The surface this binder covers is made of two helical patches, with a short strand and nearby loops alongside them. It mixes exposed hydrophobic side chains with acidic ones, and belongs to a Fis family transcriptional regulator from Gammaproteobacteria.

Target sequence: MKKTDKKHEKAIITALTKVCDQAMETFEGFQWLTHQVDFNDISRSIKVTCVFETRAQVSHFIGSPTGGEKRKEMSRLIQSELKPLGIQLQDSFKQIKFDSEEACLEEHQGKWNHRLGNL

The binder is an antibody Fv, with its heavy and light chains each numbered sequentially.

Starting design: VH: QVQLVQSGAEVKKPGSSVKVSCKASGGIFIVRLYSWVRQAPGQGLEYLGWIYPLEDETKYNEKFKGRVTITADKSTSTAYMELSSLRSEDTAVYYCARQRYKKYVISRQTIYWGQGTMVTVSS VL: DVVMTQSPLSLPVTLGQPASISCRSSQSLLDEYGNTLLYWFQQRPGQSPRRLIYKASNRFSGVPDRFSGSGSGTDFTLKISRVEAEDVGVYYCMQLLQFPPTFGQGTKLEIK

Structure prediction before any mutation:
Amino acid sequence: MKKTDKKHEKAIITALTKVCDQAMETFEGFQWLTHQVDFNDISRSIKVTCVFETRAQVSHFIGSPTGGEKRKEMSRLIQSELKPLGIQLQDSFKQIKFDSEEACLEEHQGKWNHRLGNL
Amino acid sequence: QVQLVQSGAEVKKPGSSVKVSCKASGGIFIVRLYSWVRQAPGQGLEYLGWIYPLEDETKYNEKFKGRVTITADKSTSTAYMELSSLRSEDTAVYYCARQRYKKYVISRQTIYWGQGTMVTVSS
Amino acid sequence: DVVMTQSPLSLPVTLGQPASISCRSSQSLLDEYGNTLLYWFQQRPGQSPRRLIYKASNRFSGVPDRFSGSGSGTDFTLKISRVEAEDVGVYYCMQLLQFPPTFGQGTKLEIK
Repeated sequence: MKKTDKKHEKAIITALTKVCDQAMETFEGFQWLTHQVDFNDISRSIKVTCVFETRAQVSHFIGSPTGGEKRKEMSRLIQSELKPLGIQLQDSFKQIKFDSEEACLEEHQGKWNHRLGNL
Repeated sequence: QVQLVQSGAEVKKPGSSVKVSCKASGGIFIVRLYSWVRQAPGQGLEYLGWIYPLEDETKYNEKFKGRVTITADKSTSTAYMELSSLRSEDTAVYYCARQRYKKYVISRQTIYWGQGTMVTVSS
Repeated sequence: DVVMTQSPLSLPVTLGQPASISCRSSQSLLDEYGNTLLYWFQQRPGQSPRRLIYKASNRFSGVPDRFSGSGSGTDFTLKISRVEAEDVGVYYCMQLLQFPPTFGQGTKLEIK
């Protein structure tokens, strides 16, 4: 990883840490988030995965008509913290994902590197 | 909603062992880190070690190596700490705590404490 | 081990007055991601520790705004802007950068 990529990575993590701290206060069941990025094209490649405790919490968060507003709120928060870095998501619906510890345990034995895969 | 309920007070003789339990509720047990901290009367806090039940992974403070064993029972959502070869200076309140394990993800460390278990070692 | 040093160890304060507690670490608590892994806990008499501050300066939910944390690197401060009777107890700083996590000696806050 190039020196400039490490600087960009640190800036992204700093921004997403603010998202995480606020999401912990705002969204029931939210646990943590992670990102994947190709530094050759950050805005097009960045993917943020937001992880909740249970499948039901994710379904409630995004799968109902009333849950759609919470998904939009999280998406706005992520985009607002990335914007000062010059990162503008091309397709926030595809670049911001929601998942659960329960699903990873049931489907990938808790191994997130396998479940997340590569970009 | 997170609760850590520990076993009751114990009185032990020097040279014996003690095993303290910590039953967890609120969230998925095996994806959390369960740690043990003690506090001698009138003293500060001292970290003993942790277990990550999903992978049965443990880490111990070198000060206690060979004397402390931390285990977990996934079926009962219970963590255990066993301290052997007890000495009078092991007299303390023993706390379990629940922490997040994954340092490489972006998370806020949230530390929840049990009520404590008094262990008295007297001759 | 990272050594955490608190001062003062005993802090008598008049009700309604400010209090300030210092914590110094033997090495920087900054991780590779720019987080300062310094935490503050309150332990009221006869109770288990209660979380106050995470990452040097952020209050946990439910912590009154009279509590504030500051500092970076190796020098940190917990401030109480106006001490109330319920603030009696022992305050600990803790580092989570290096295993084992280590605590300051504690600062006993009392109303004089």

All structures and binding outcomes here are computational predictions, and none has been measured in an experiment. Each variant is built on and compared with the working design, the best one so far.

## Variant 1: heavy 102

Q: Heavy Lys102, in CDR-H3, only grazes target Glu101 and Trp112. What does Lys102 to Tyr do?

A: It ranks worse and is dropped. The tyrosine finds no lasting contact, and heavy Ile28 loses its packing against target Glu101, so the ring may disturb the fit nearby.

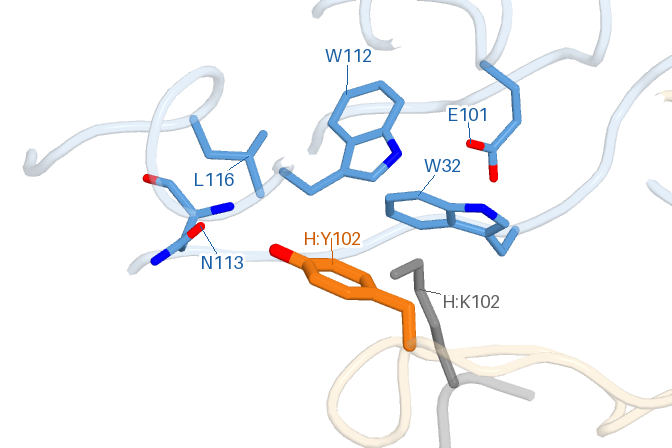
Heavy Lys102 to Tyr, with the old side chain gray, the new one orange, and target residues including Glu101 and Trp112 blue. Here and below, any dashes link polar atoms that lie close in one sampled model; the text follows the consensus of the predictions, so the two can differ.

## Variant 2: heavy 28 and 30

Q: In CDR-H1, heavy Ile28 lies against target Glu53, Glu101, Glu102 and Leu105, with a backbone hydrogen bond to Glu53. Heavy Ile30 also touches Leu105. What if Ile28 to Tyr is paired with Ile30 to His?

A: The pair is expected to be a far weaker binder and is discarded. The model cannot place it reliably, so contacts offer no explanation, and neither mutation can be singled out.

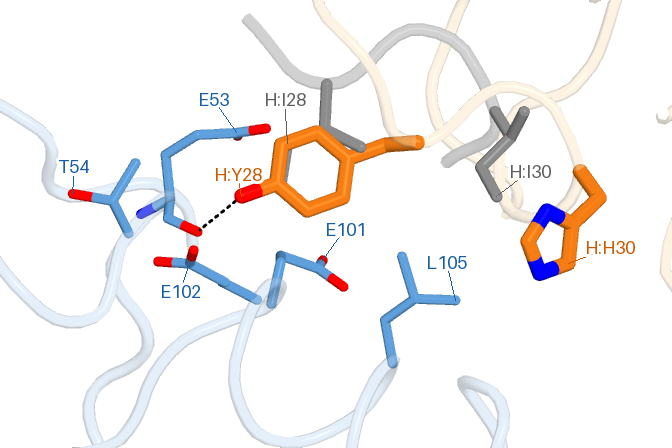
Heavy Ile28 to Tyr and Ile30 to His, near target Glu53, Glu101, Glu102 and Leu105.

## Variant 3: heavy 54

Q: Heavy Leu54, in CDR-H2, rests on target Leu105. How does Leu54 to Arg fare?

A: It ranks far worse, so leucine stays. The arginine meets target Gly110 and hydrogen-bonds to its backbone, while heavy Ser107 gains a bond to the backbone of target Gln31. However, both heavy 54 and heavy Val31 let go of Leu105. The new polar contacts probably cannot repay that lost hydrophobic cover.

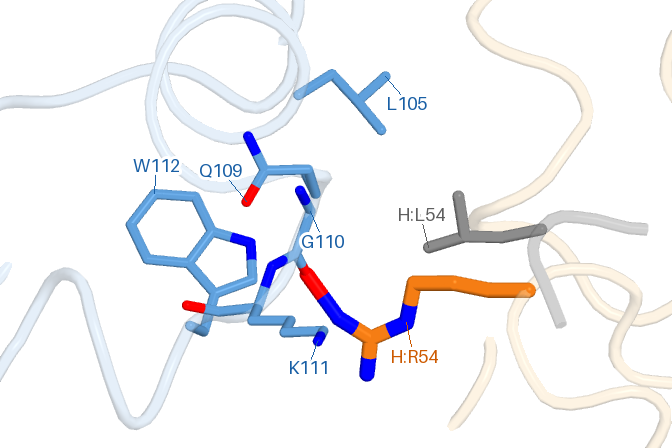
Heavy Leu54 to Arg, beside target Leu105 and Gly110.

## Variant 4: heavy 30

Q: Heavy Ile30 touches only target Leu105. What follows from Ile30 to Tyr?

A: A far weaker binder is expected, and isoleucine is retained. Tyrosine still reaches Leu105, but heavy Val31 no longer does, suggesting that the ring crowds its neighbor.

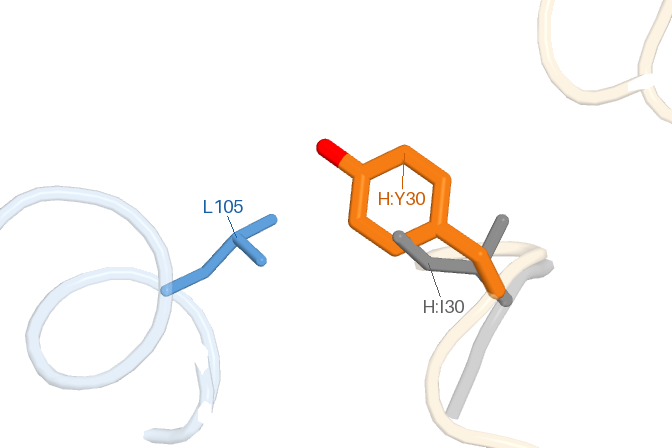
Heavy Ile30 to Tyr, with target Leu105.

## Variant 5: heavy 108

Q: Heavy Arg108, in CDR-H3, lies along target Met24 and forms a salt bridge with Glu25. Where does Arg108 to Tyr rank?

A: It ranks about the same, leaving the working design unchanged. Tyrosine gives up the salt bridge and sits against target Asp21 and Met24. The added packing may offset the loss, or the charge pair may be worth little.

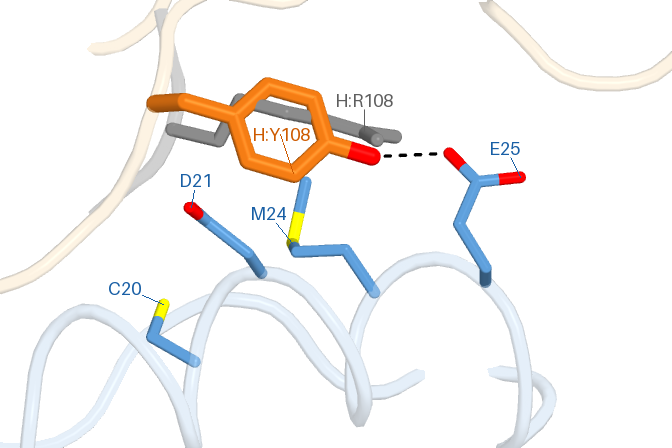
Heavy Arg108 to Tyr, near target Asp21, Met24 and Glu25.

## Variant 6: heavy 100

Q: Heavy Arg100, in CDR-H3, presses against target Gln31 and hydrogen-bonds to both its backbone and its side chain. What about Arg100 to Lys?

A: This variant is expected to be a stronger binder and becomes the working design. Lysine keeps the bond to the Gln31 backbone and now touches target Met24. Its smaller charged tip may fit more easily here, even with a hydrogen bond gone.

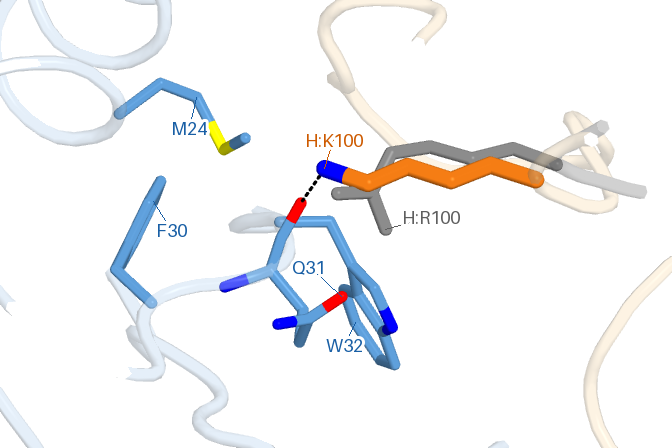
Heavy Arg100 to Lys, with target Met24 and Gln31.

## Variant 7: heavy 28

Q: Heavy Ile28 still contacts target Glu53, Glu101, Glu102 and Leu105. What happens with Ile28 to Asn?

A: The variant ranks far worse and is set aside. No dependable bound structure emerges. One possibility is that a small polar amide cannot replace isoleucine against Leu105 and the carbon stems of the glutamates.

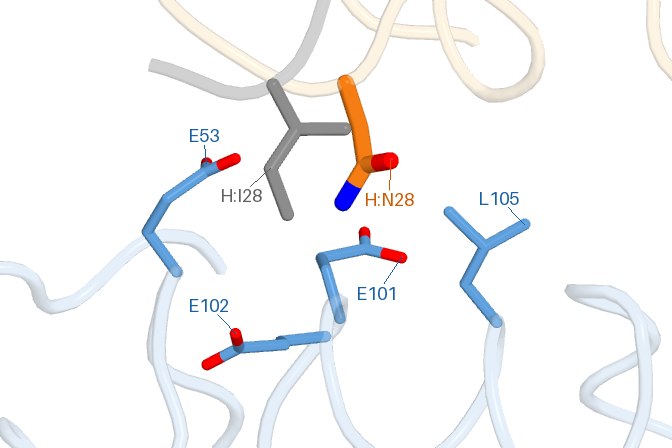
Heavy Ile28 to Asn, shown with target Glu53, Glu101, Glu102 and Leu105.

## Variant 8: heavy 105

Q: Heavy Val105, in CDR-H3, leans on target Trp32 in the strand. What is the effect of Val105 to Gly?

A: It ranks better, and glycine joins heavy Lys100 in the working design. Glycine merely brushes target Trp32, Leu33 and Thr34. Yet heavy Tyr104 now settles against target Trp32 and Trp112, and Lys100 gains a hydrogen bond to target Gln31. Removing the side chain probably gives the loop room or flexibility to seat these residues.

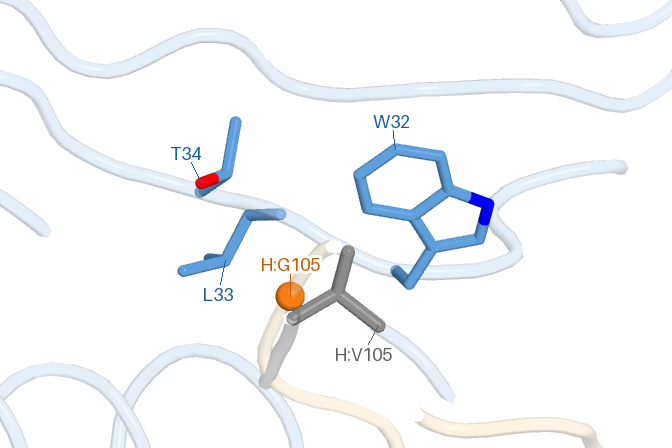
Heavy Val105 to Gly, alongside target Trp32, Leu33 and Thr34.

## Variant 9: heavy 30 and 100

Q: Heavy Ile30 touches target Leu105, and heavy Lys100 hydrogen-bonds to target Gln31. How do Ile30 to Val and Lys100 to Arg do together?

A: They rank worse, and neither is kept. Valine still meets Leu105. Arginine packs against Gln31 and bonds to its side chain, but misses its backbone. This agrees with the earlier preference for lysine, though valine's share is unknown.

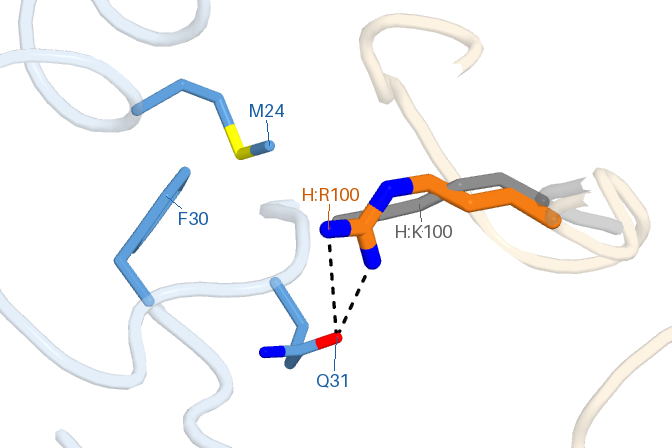
Heavy Lys100 to Arg, near target Met24, Phe30 and Gln31.

## Variant 10: heavy 108

Q: Heavy Arg108 retains its contact with target Met24 and its salt bridge to Glu25. How does Arg108 to Trp compare?

A: It is expected to be a far weaker binder, so arginine remains. Tryptophan covers target Thr17 and Met24 and hydrogen-bonds to Asp21, while heavy Lys100 adds packing against target Gln31. These contacts do not explain the drop. Tyrosine also lost the salt bridge with little effect, so tryptophan's bulk is a likelier cause.

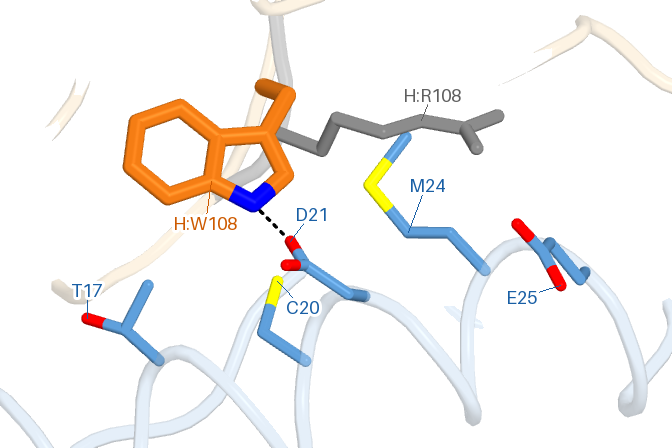
Heavy Arg108 to Trp, with target Thr17, Asp21, Met24 and Glu25.

## Variant 11: light 35

Q: Light Asn35, in CDR-L1, makes only glancing contact with target Thr17. What does Asn35 to Thr bring?

A: The ranking is essentially unchanged, and asparagine stays. Threonine has no persistent partner on the target, which suggests the original contact contributes little.

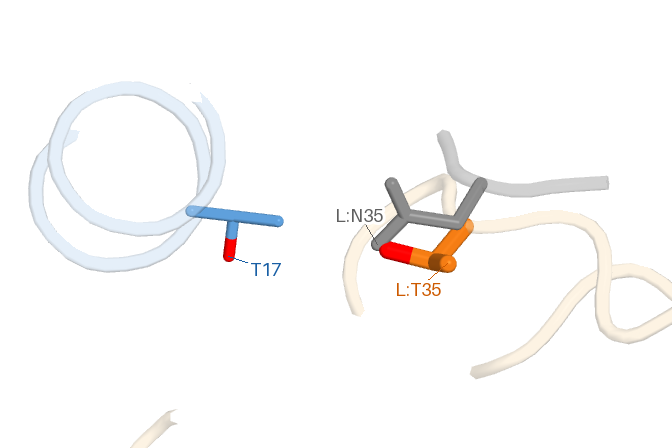
Light Asn35 to Thr, near target Thr17.

## Variant 12: heavy 28

Q: Heavy Ile28 holds the same contacts with target Glu53, Glu101, Glu102 and Leu105. How does Ile28 to Asn fare now that heavy Gly105 is present?

A: It ranks worse and is not adopted. Asparagine keeps the backbone bond to Glu53, adds a side-chain bond to it and still touches Leu105. Packing against the glutamates disappears, as does a hydrogen bond from heavy Lys100 to target Gln31. Broad nonpolar contact seems more valuable here than an extra polar bond.

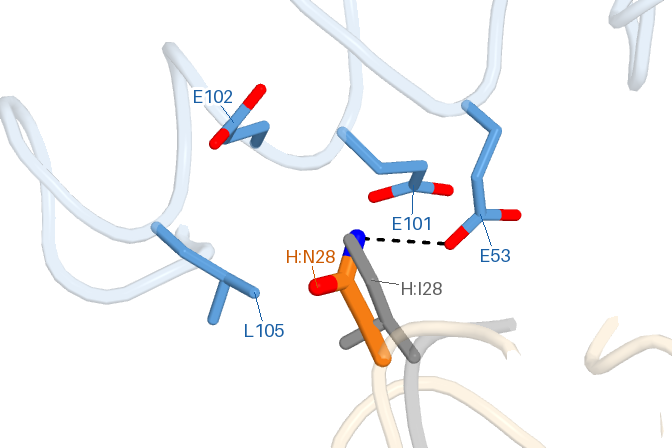
Heavy Ile28 to Asn, beside target Glu53, Glu101, Glu102 and Leu105.

## Variant 13: light 35

Q: Light Asn35 still just skims target Thr17. What comes of Asn35 to Phe?

A: Predicted binding is about level, and the working design stands. The ring spreads over target Thr14, Thr17 and Lys18, and heavy Arg108 gains contact with target Asp21. Covering this rather polar stretch of helix apparently earns little.

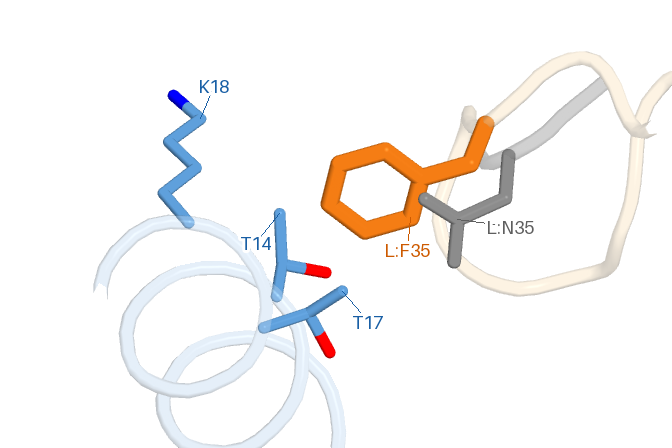
Light Asn35 to Phe, with target Thr14, Thr17 and Lys18.

## Variant 14: heavy 105

Q: Heavy Gly105 sits lightly against target Trp32, Leu33 and Thr34. What does Gly105 to Phe do?

A: The result is expected to be a weaker binder, so glycine is kept. Phenylalanine engages target Trp32 and Trp112, but heavy Tyr104 loses Trp32 and its backbone hydrogen bond to Thr34. Heavy Lys100 also loses a bond to target Gln31. The new ring probably competes with Tyr104 for space.

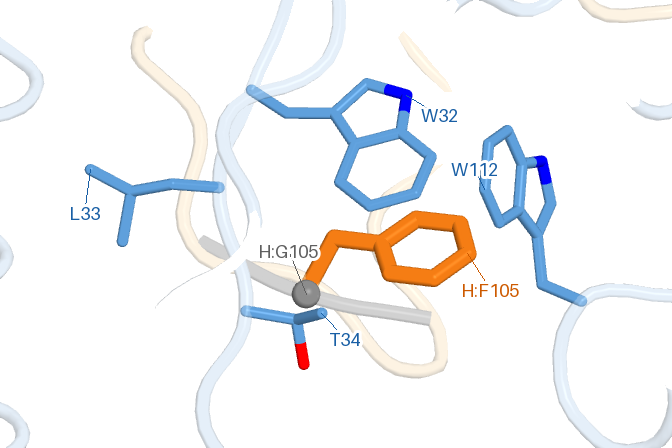
Heavy Gly105 to Phe, near target Trp32, Thr34 and Trp112.

## Variant 15: heavy 105

Q: Starting from the same faint contacts with target Trp32, Leu33 and Thr34, where does heavy Gly105 to Asp land?

A: It ranks far worse and is discarded. Aspartate only grazes target Thr17. Heavy Tyr104 and Lys100 suffer the same losses as with phenylalanine, although Lys100 now packs against target Gln31 and heavy Lys102 against target Trp32. A side chain here again seems to unseat the loop, and negative charge may add to the cost.

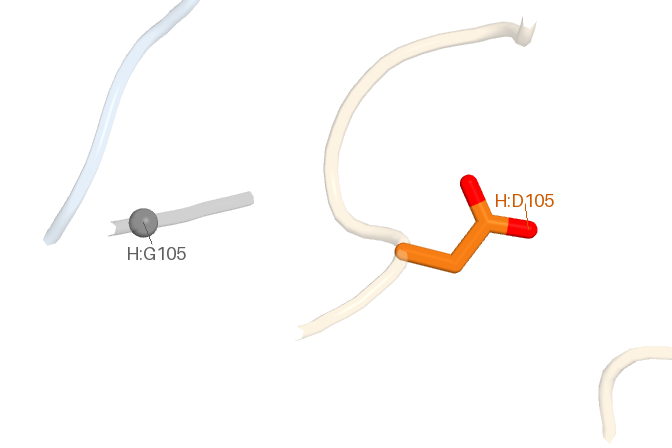
Heavy Gly105 to Asp, with the old binder overlaid on the new pose and no target residue near enough to draw.

## Variant 16: heavy 56 and 107

Q: Heavy Asp56, in CDR-H2, has no stable contact with the target, while heavy Ser107, in CDR-H3, rests on target Trp32. What happens with Asp56 to Gly plus Ser107 to Ala?

A: The pair ranks better, and both mutations are carried forward. Gly56 also lacks a steady partner, and Ala107 only brushes target Cys20, Gln31 and Trp32. The contacts leave the gain unexplained, and neither mutation can take the credit alone.

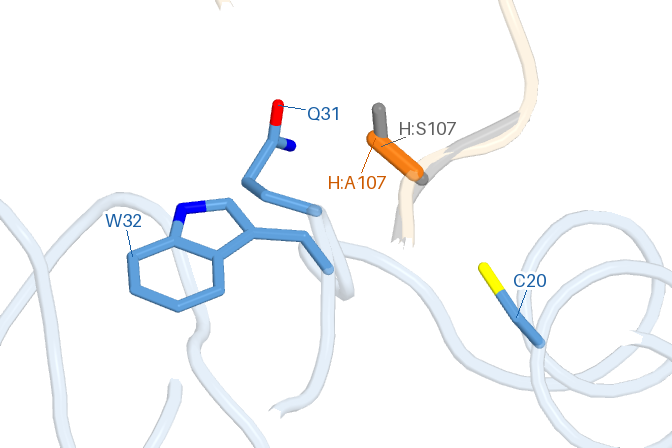
Heavy Ser107 to Ala, with target Cys20, Gln31 and Trp32.

## The resulting design

Variant 16 is the best overall and is expected to be a far stronger binder than the start. Its mutations are all in the heavy chain: Asp56 to Gly, Arg100 to Lys, Val105 to Gly and Ser107 to Ala.

Final design: VH: QVQLVQSGAEVKKPGSSVKVSCKASGGIFIVRLYSWVRQAPGQGLEYLGWIYPLEGETKYNEKFKGRVTITADKSTSTAYMELSSLRSEDTAVYYCARQKYKKYGIARQTIYWGQGTMVTVSS VL: DVVMTQSPLSLPVTLGQPASISCRSSQSLLDEYGNTLLYWFQQRPGQSPRRLIYKASNRFSGVPDRFSGSGSGTDFTLKISRVEAEDVGVYYCMQLLQFPPTFGQGTKLEIK

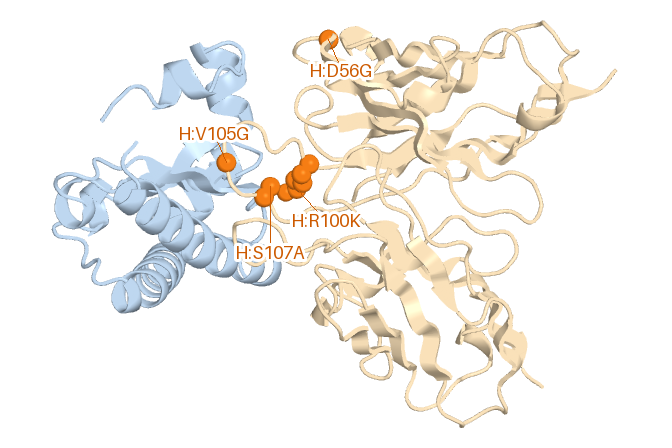
The whole final complex, with the target pale blue, the binder pale orange and the side chains that differ from the start as orange spheres.

## What this target wants

Around target Leu105, the predictions favor aliphatic side chains: heavy Ile28, Ile30, Val31 and Leu54. Nearby, heavy Arg32 pairs its positive charge with target Glu53.

Along the strand, they favor lysine at heavy 100, bonding to target Gln31, and glycine at heavy 105, which appears to let heavy Tyr104 reach target Trp32 and Trp112. Heavy Ile106, never varied, packs against target Ile13, Leu16, Thr17 and Cys20 and pairs backbones with Leu33. Heavy Gly56 and Ala107 are supported only as a pair.

Beside target Met24, heavy 108 accepts arginine or tyrosine. Light Tyr33 and Lys55, also never varied, contact the same helix, the lysine through a salt bridge to target Asp21. Light 35 shows no clear preference among the residues tried.

The predictions argue against asparagine at heavy 28, tyrosine at heavy 30 or 102, arginine at heavy 54, tryptophan at heavy 108, and valine, phenylalanine or aspartate at heavy 105. More broadly, they favor side chains that leave their neighbors well seated over ones that add contacts at a neighbor's expense.